# Reshaping a nanobody interface with an FtsK domain-containing protein

The starting design was a 117-residue nanobody set against a largely helical surface of an FtsK domain-containing protein from *Halobacillus dabanensis*. Both the complexes and the binding outcomes described here come from computation, not measurement.

Target sequence: MNKYFQKKVDHELFIIDPKRTDVYQMAKFTIGIDHTADKTNSINLIKQFHDRMKKRQNELQEYFKSNRNKTYKDAGLPALFMLIDEFGALRESWKTLAKKERDEVDSILSDVAFMGRQLGCILWVATQQMNAQTMPTAIREQLVLKIALGDSDEQTYRTLFSSGVEIPPVLFTAGQGIYSYPGLAGTEKPRLLTVPYCSFLN

Starting nanobody: QVQLVESGGGLVQAGGSLRLSCAASGIEGPIPMLAWYRQDPGKQRALVARILLGSSTYYDDSVKGRFTISRDNAKNTVHLQMNSLKPEDTAVYYCNAQRGSSGDDYWGQGTQVTVSS

Structure prediction before any mutation:
């Protein structure tokens, strides 16, 4: 299975599943233990991803001198993805760390989110609740595409979309929500979103 | 309102040093990227050095080993220590701050650095 993915797409996937769901077990077999973490080794995997980004920055330094406004795609490089599931739960597990260590991890995630588009080191973060404790401003503002599915509380909307956002007065059904992508349109209001149903992913 | 205020430019002889400083105000929270650019006459601004919140730095090859970028996150300031200055370092230097990967860029008004032979 990994052999076919490597030949077709050549992308790499890193997964952090802090609750050790079925996703964690499947990921260990498909992408390997070196690319999979739970809450206990999550910080080490984040640091490894950051190191891969720094290596790629060095590899592409000469290319970008002659190719301004280009990205890793133009240089023919595959993407490196890091999926962090249940980010709120993961950060809750970090509360026992010293403040300096928590700040270091947040700064690393901010750097990855800031540089990732050009270097192809892409951070994907999922969480059920969003507030200042679970998503620091330094990280949140680097994530360009923001999606909220289903009904959420006001705190989640304000944290995800900013304090000035207008929250629609409608109830969302399954697969409905709002998104913000200011890099394309630069809108003051989130836009409505309906995601397609995909039966084979159930 | 976001405002970047630069200081520390001026005239110096070759081999000398200058320290550029830039204070950012009107920005809430840590600034993800702070940088120094330079502009030569008739050319576009070029990146000299940048520093990210997570301590990653970048230097143009022409200044590596001579220039050091640093930041003070408590004061939202960025500095460029410029040592072993050469006449080729003569330019207008601009402070730059970016809040998001596709968000707004903020620029200072520039400070002249002139290195005489």
């Amino acid at each position: 299975m990994n052999k076919y993915f490597q030949k077709k797409v050549d992308h790499e996937l890193f997964i952090i599943d802090p609750k050790r769901t079925d996703v964690y077990q499947m990921a260990k077999f498909t992408i390997g233990i070196d690319h999979t973490a739970d809450k206990t080794n999550s910080i080490n995997l984040i640091k490894q991803f950051h190191d891969r980004m720094k290596k790629r920055q060095n590899e592409l330094q000469e290319y970008f001198k002659s190719n301004r406004n280009k990205t890793y795609k133009d240089a023919g490089l595959p993407a490196l993805f890091m999926l962090i599931d249940e980010f709120g739960a993961l950060r809750e597990s970090w509360k026992t760390l010293a403040k300096k260590e928590r700040d270091e991890v947040d700064s690393i995630l901010s750097d990855v989110a800031f540089m990732g588009r050009q270097l192809g080191c892409i951070l994907w973060v999922a969480t059920q609740q969003m507030n200042a404790q679970t998503m620091p401003t330094a990280i949140r503002e680097q994530l360009v595409l923001k999606i909220a599915l289903g009904d959420s509380d006001e705190q989640t909307y304000r944290t995800l979309f900013s304090s000035g956002v207008e929250i629609p007065p409608v109830l969302f059904t399954a697969g409905q929500g709002i998104y913000s992508y200011p890099g394309l349109a630069g809108t003051e209001k989130p836009r409505l979103l309906t995601v397609p149903y995909c039966s084979f992913l159930n | 309102q976001v405002q970047l205020v630069e200081s520390g430019g001026g005239l110096v002889q070759a081999g000398g040093s200058l320290r550029l400083s830039c204070a950012a105000s009107g920005i809430e929270g840590p600034i993800p990227m702070l940088a120094w650019y330079r502009q030569d006459p008739g050319k576009q601004r070029a990146l000299v050095a940048r520093i990210l919140l997570g301590s990653s730095t970048y230097y143009d090859d022409s200044v590596k080993g001579r220039f050091t970028i640093s930041r003070d996150n408590a004061k939202n300031t960025v500095h460029l220590q410029m040592n072993s200055l050469k006449p080729e370092d003569t330019a207008v230097y601009y402070c730059n701050a970016q809040r998001g990967s596709s968000g707004d860029d903020y620029w200072g008004q520039g400070t002249q650095v002139t290195v005489s032979s």

Residues are numbered sequentially along each chain, not by an antibody scheme. The binder's Pro32 and Met33 in CDR1, Leu52 in CDR2 and Gln98 in CDR3 gathered around target Phe114. CDR2 also reached target Ser107, Asp111, Met115 and Gln61. Salt bridges joined CDR3 Arg99 to target Glu141 and framework Asp61 to target Lys65.

Each candidate carried substitutions in the binder and was compared with the reference, the best design up to that point.

## The loops around target Asp111 and Phe114

The first candidate carried Gly54→Arg in CDR2, where the glycine backbone hydrogen-bonded to target Asp111. It was predicted to bind worse, and no reliable pose emerged. Arginine might seem a natural partner for aspartate, but a backbone lying this close to the target may leave little room for a side chain.

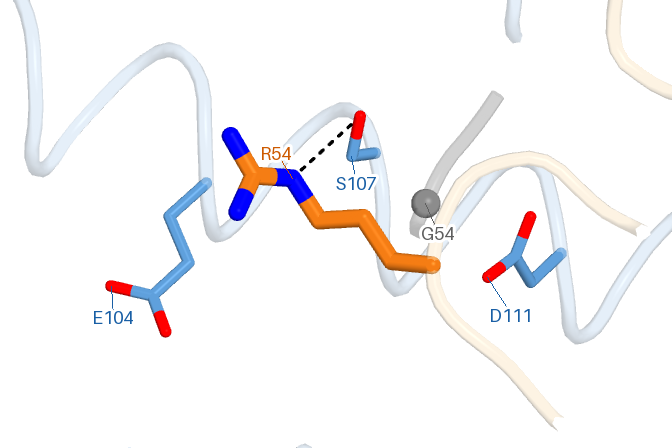
Gly54→Arg near target Glu104, Ser107 and Asp111, with the old residue in gray, the new in orange and the target's residues in blue. Each close-up shows one of several predicted models, with close polar atoms joined by dashes; the description keeps to bonds found in a majority of the models.

Pro32→Ala changed a CDR1 residue that rested against target Phe114 and Gln142. The modelled interaction got stronger, and this candidate became the reference. Alanine kept only the Phe114 contact, but binder Pro30 now met target Thr137 and Ala138, and binder Arg50 hydrogen-bonded to target Gln57. Removing the rigid proline ring may have let the nanobody settle more closely.

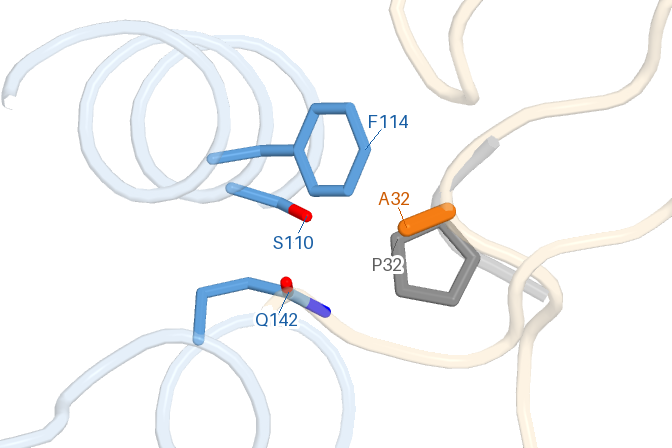
Pro32→Ala beside target Ser110, Phe114 and Gln142.

Gln98→Arg/Gly100→Ala altered CDR3, where the glutamine lay against target Phe114 and the glycine grazed target Phe114, Glu141 and Gln142. The calculation strongly disfavored the pair and could not place the binder with confidence. Added bulk may have crowded the loop, though neither substitution can be singled out.

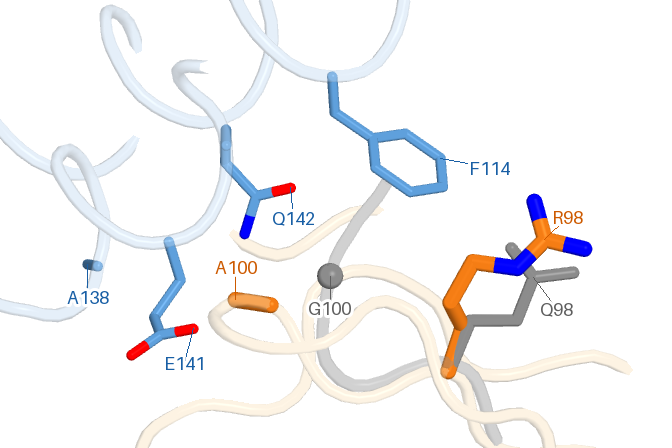
Gln98→Arg/Gly100→Ala laid onto the reference pose, with target Phe114, Ala138, Glu141 and Gln142.

Gly100→Thr/Asp105→Ser replaced the same glycine along with a CDR3 aspartate that had no lasting target contact. This candidate was expected to enhance affinity and became the reference. Thr100 leaned on target Glu141, Ser105 stayed off the interface, and the salt bridge to target Lys65 passed from binder Asp61 to Asp60. The threonine's added contact is a plausible cause, but removing the aspartate's charge could also have mattered.

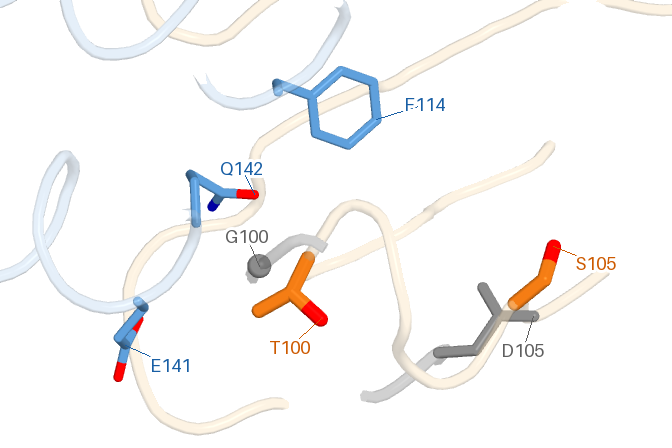
Gly100→Thr/Asp105→Ser, shown with target Phe114, Glu141 and Gln142.

Ala32→Leu enlarged the CDR1 side chain touching target Phe114. The candidate was predicted to bind much worse and had no dependable pose. Leucine often pairs well with an aromatic ring, but with alanine favored over both proline and leucine, space here was probably tight.

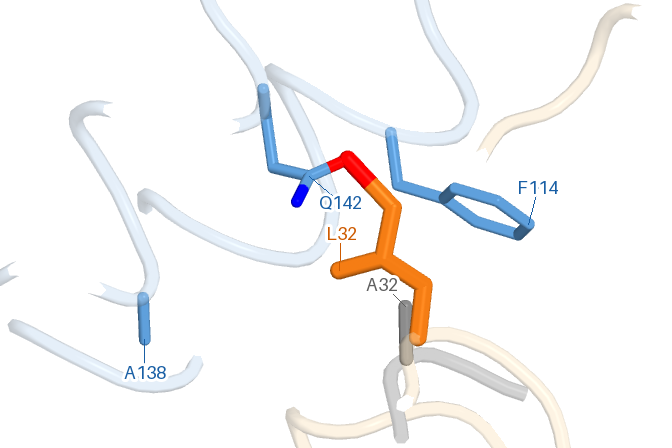
Ala32→Leu near target Phe114, Ala138 and Gln142.

Leu52→Phe/Tyr58→Gly changed two CDR2 residues: the leucine nestled against target Asp111, Phe114 and Met115, and the tyrosine lay along target Gln57 and Gln61. The modelled interaction got far weaker, with the binder's placement uncertain. Phenylalanine may have overfilled the leucine's space, or glycine may have given up useful packing and loosened the backbone. Their effects could not be separated.

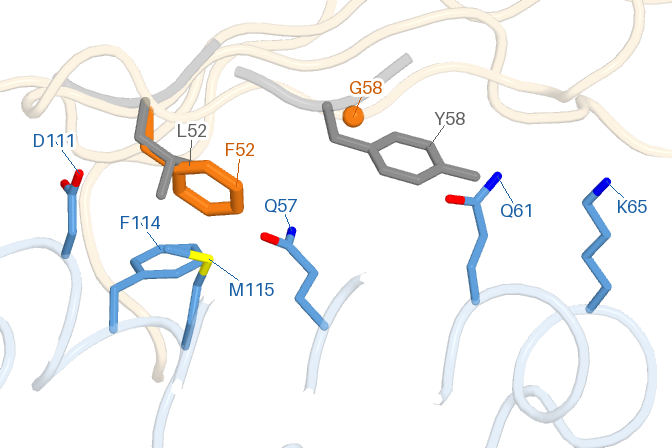
Leu52→Phe/Tyr58→Gly with target Gln57, Gln61, Lys65, Asp111, Phe114 and Met115.

## CDR2 and CDR3 along the target helices

Ser55→Pro/Thr100→Ser replaced a CDR2 serine that brushed target Asp111 and the threonine resting on target Glu141. The pair was expected to reduce affinity. Pro55 made no consistent contact, and Ser100 only skimmed target Phe114, Glu141 and Gln142. Loss of the threonine's methyl group, a proline constraint on CDR2, or both could explain this.

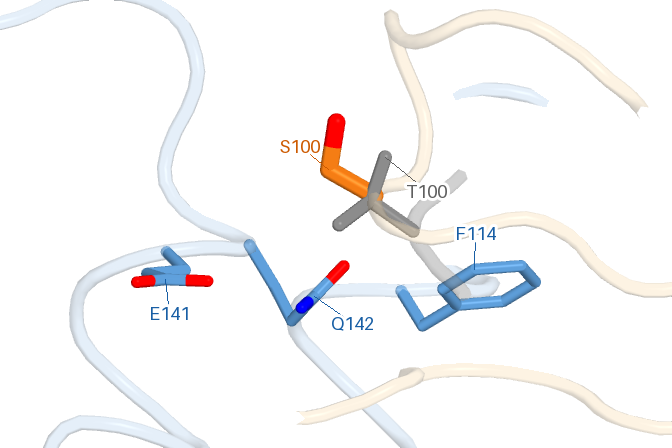
The Thr100→Ser substitution beside target Phe114, Glu141 and Gln142.

Gln98→Lys was tested alone, at the CDR3 position adjoining target Phe114. Predicted binding was essentially unchanged, so the reference stayed. The lysine made no stable target contact, while binder Asp61 regained its salt bridge to target Lys65. The glutamine's contact therefore seemed dispensable, and positive charge here was unlikely by itself to explain the earlier Gln98→Arg/Gly100→Ala result.

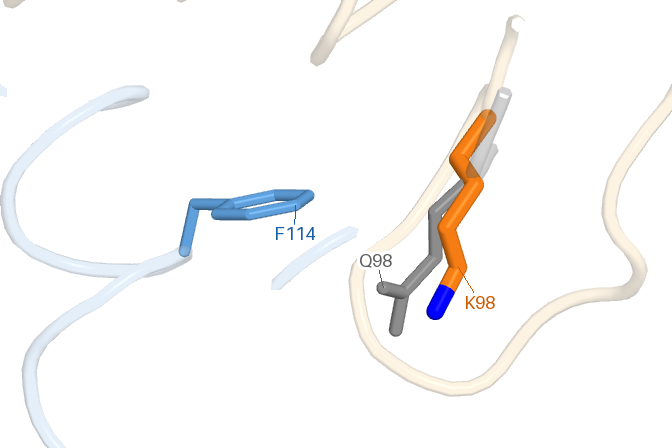
Gln98→Lys next to target Phe114.

Ser56→Met changed a CDR2 residue whose backbone hydrogen-bonded to target Asp111. It was strongly favored by the calculation and became the reference. Methionine kept that bond and spread across target Met53, Lys54 and Gln57. Binder Leu53 also regained contact with target Ser107, and Asp61 took over from Asp60 as the partner of target Lys65. The gain probably came from engaging helical surface that serine had left unused, including the nonpolar stems of polar side chains.

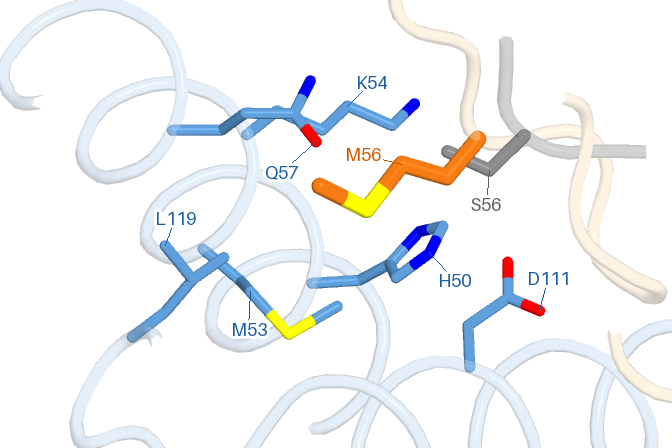
Ser56→Met among target His50, Met53, Lys54, Gln57, Asp111 and Leu119.

Arg99→Lys exchanged the CDR3 residue that formed a salt bridge with target Glu141 and a backbone hydrogen bond with target Gln142. The calculation had no clear preference, and arginine was retained. Lysine reproduced both interactions, suggesting that either positive side chain could serve.

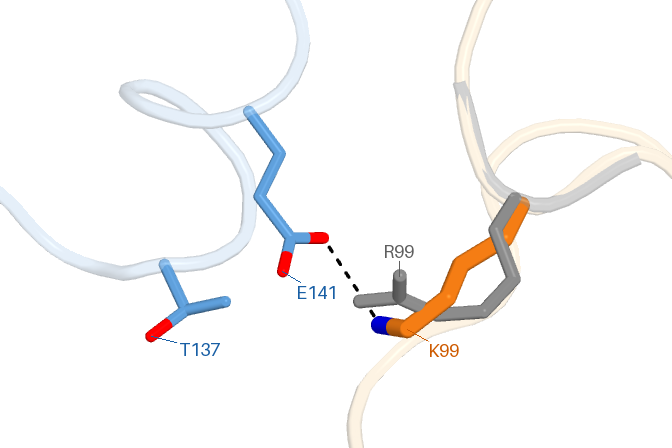
Arg99→Lys near target Thr137 and Glu141.

Met56→Thr shortened the side chain covering target Met53, Lys54 and Gln57. The candidate was predicted to bind about as well, and methionine stayed. Threonine kept the Lys54 contact and the backbone bond to target Asp111, and added side-chain hydrogen bonds to target His50 and Asp111. Binder Asp60 also paired with target Lys65. Polar bonds apparently made up for lost packing. Serine has a hydroxyl too, so threonine's methyl group may have helped to seat it.

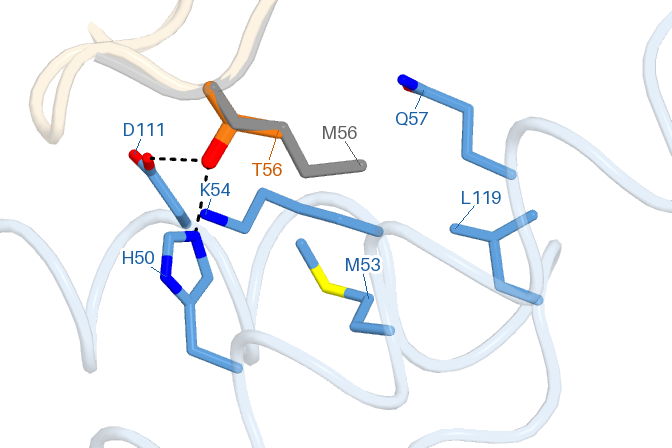
Met56→Thr among target His50, Met53, Lys54, Gln57, Asp111 and Leu119.

## CDR2 facing target Asp111 and Gln57

Ser55→Gly removed the side chain from a residue only lightly touching target Asp111. The modelled interaction held level, and the substitution was not kept. Glycine gained a backbone hydrogen bond to that aspartate, a benefit perhaps offset by greater loop flexibility.

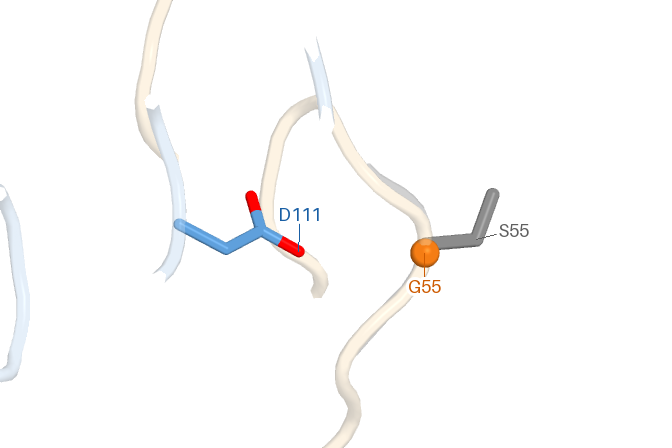
Ser55→Gly beside target Asp111.

Ser55→Asn put a larger polar group at the same glancing contact. Expected affinity again stayed much the same, and serine remained. Asparagine also just brushed target Asp111, suggesting that this side chain lay mostly in solvent.

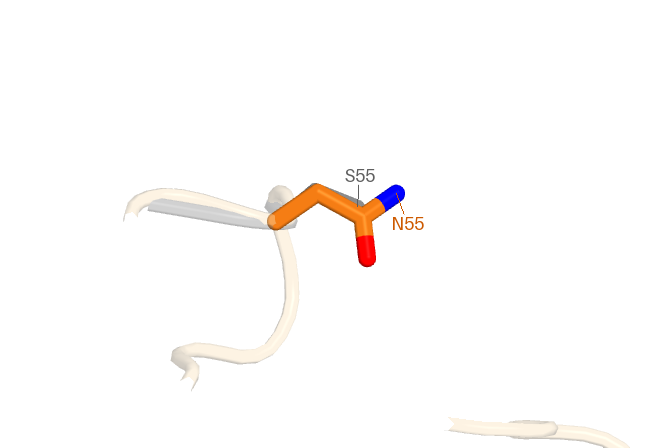
Ser55→Asn, with no target residue close enough to be drawn.

Thr57→Ile replaced a CDR2 residue that hydrogen-bonded to target Gln57 through its backbone. The calculation neither favored nor disfavored it, leaving the reference in place. Isoleucine preserved the bond, which probably depended little on the side chain.

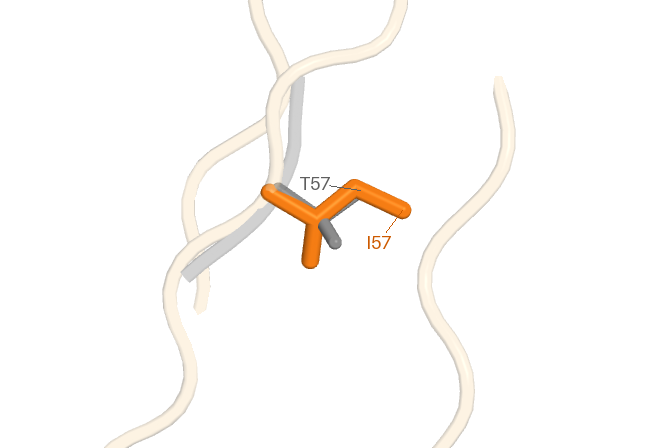
Thr57→Ile, with no target residue near enough to appear.

Arg50→Val shortened a CDR2 side chain that hydrogen-bonded to target Gln57 and lay against target Met115. It was expected to reduce affinity sharply, and no convincing pose was found. Valine has neither arginine's reach nor its hydrogen-bonding tip, so it probably could not replace either contact.

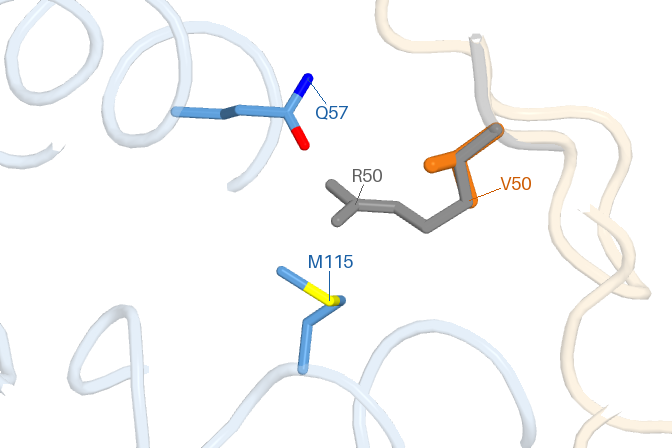
Arg50→Val laid onto the reference pose, with target Gln57 and Met115.

Gly54→Asn revisited the glycine whose backbone bonded to target Asp111. This candidate was predicted to bind far worse, and its position on the target was unresolved. Since both asparagine and arginine were disfavored, the site likely needed glycine's small size or its access to unusual backbone angles.

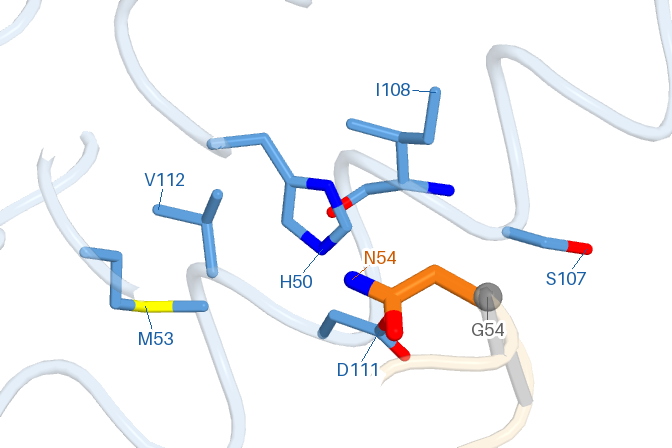
Gly54→Asn laid onto the reference pose, with target His50, Met53, Ser107, Ile108, Asp111 and Val112.

## The resulting design and the target's preferences

The best design overall carried Pro32→Ala/Ser56→Met/Gly100→Thr/Asp105→Ser. It was predicted to bind far better than the starting nanobody, with a confidently modelled interface.

Final nanobody: QVQLVESGGGLVQAGGSLRLSCAASGIEGPIAMLAWYRQDPGKQRALVARILLGSMTYYDDSVKGRFTISRDNAKNTVHLQMNSLKPEDTAVYYCNAQRTSSGDSYWGQGTQVTVSS

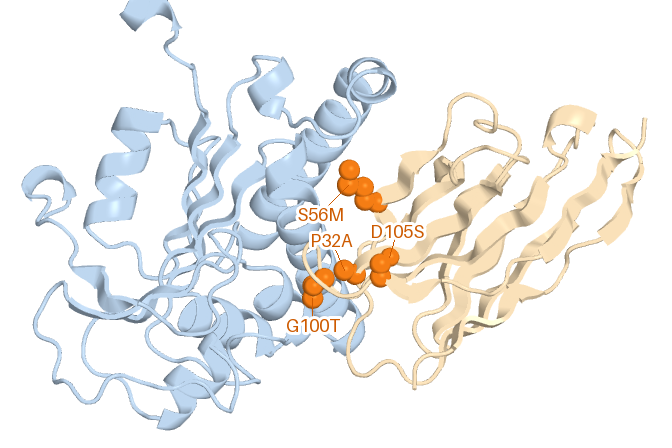
The whole final complex, with the target in pale blue, the binder in pale orange and side chains that differ from the start as orange spheres.

The predictions favor close packing around target Phe114 and Met115, supplied here by binder Ala32, Met33 and Leu52, with a small side chain at position 32. They favor a CDR2 backbone that hydrogen-bonds to target Asp111, with glycine at binder position 54, and an arginine at position 50 that reaches target Gln57 and Met115. Binder position 56 should engage the helix around target Lys54, through either methionine's packing or threonine's mix of packing and hydrogen bonds.

Facing target Glu141, arginine and lysine are equally favored at binder position 99, and threonine at 100 appears useful, although it was only tested alongside other substitutions. Binder Asp60 or Asp61 can supply the negative charge for target Lys65. Binder position 55 tolerates glycine or asparagine, 57 isoleucine and 98 lysine, all without predicted gain.

The changes to avoid are added bulk at binder position 32, a side chain at 54 and a short nonpolar residue at 50. The calculation also disfavors Leu52→Phe/Tyr58→Gly, Gln98→Arg/Gly100→Ala and Ser55→Pro/Thr100→Ser, though only as pairs.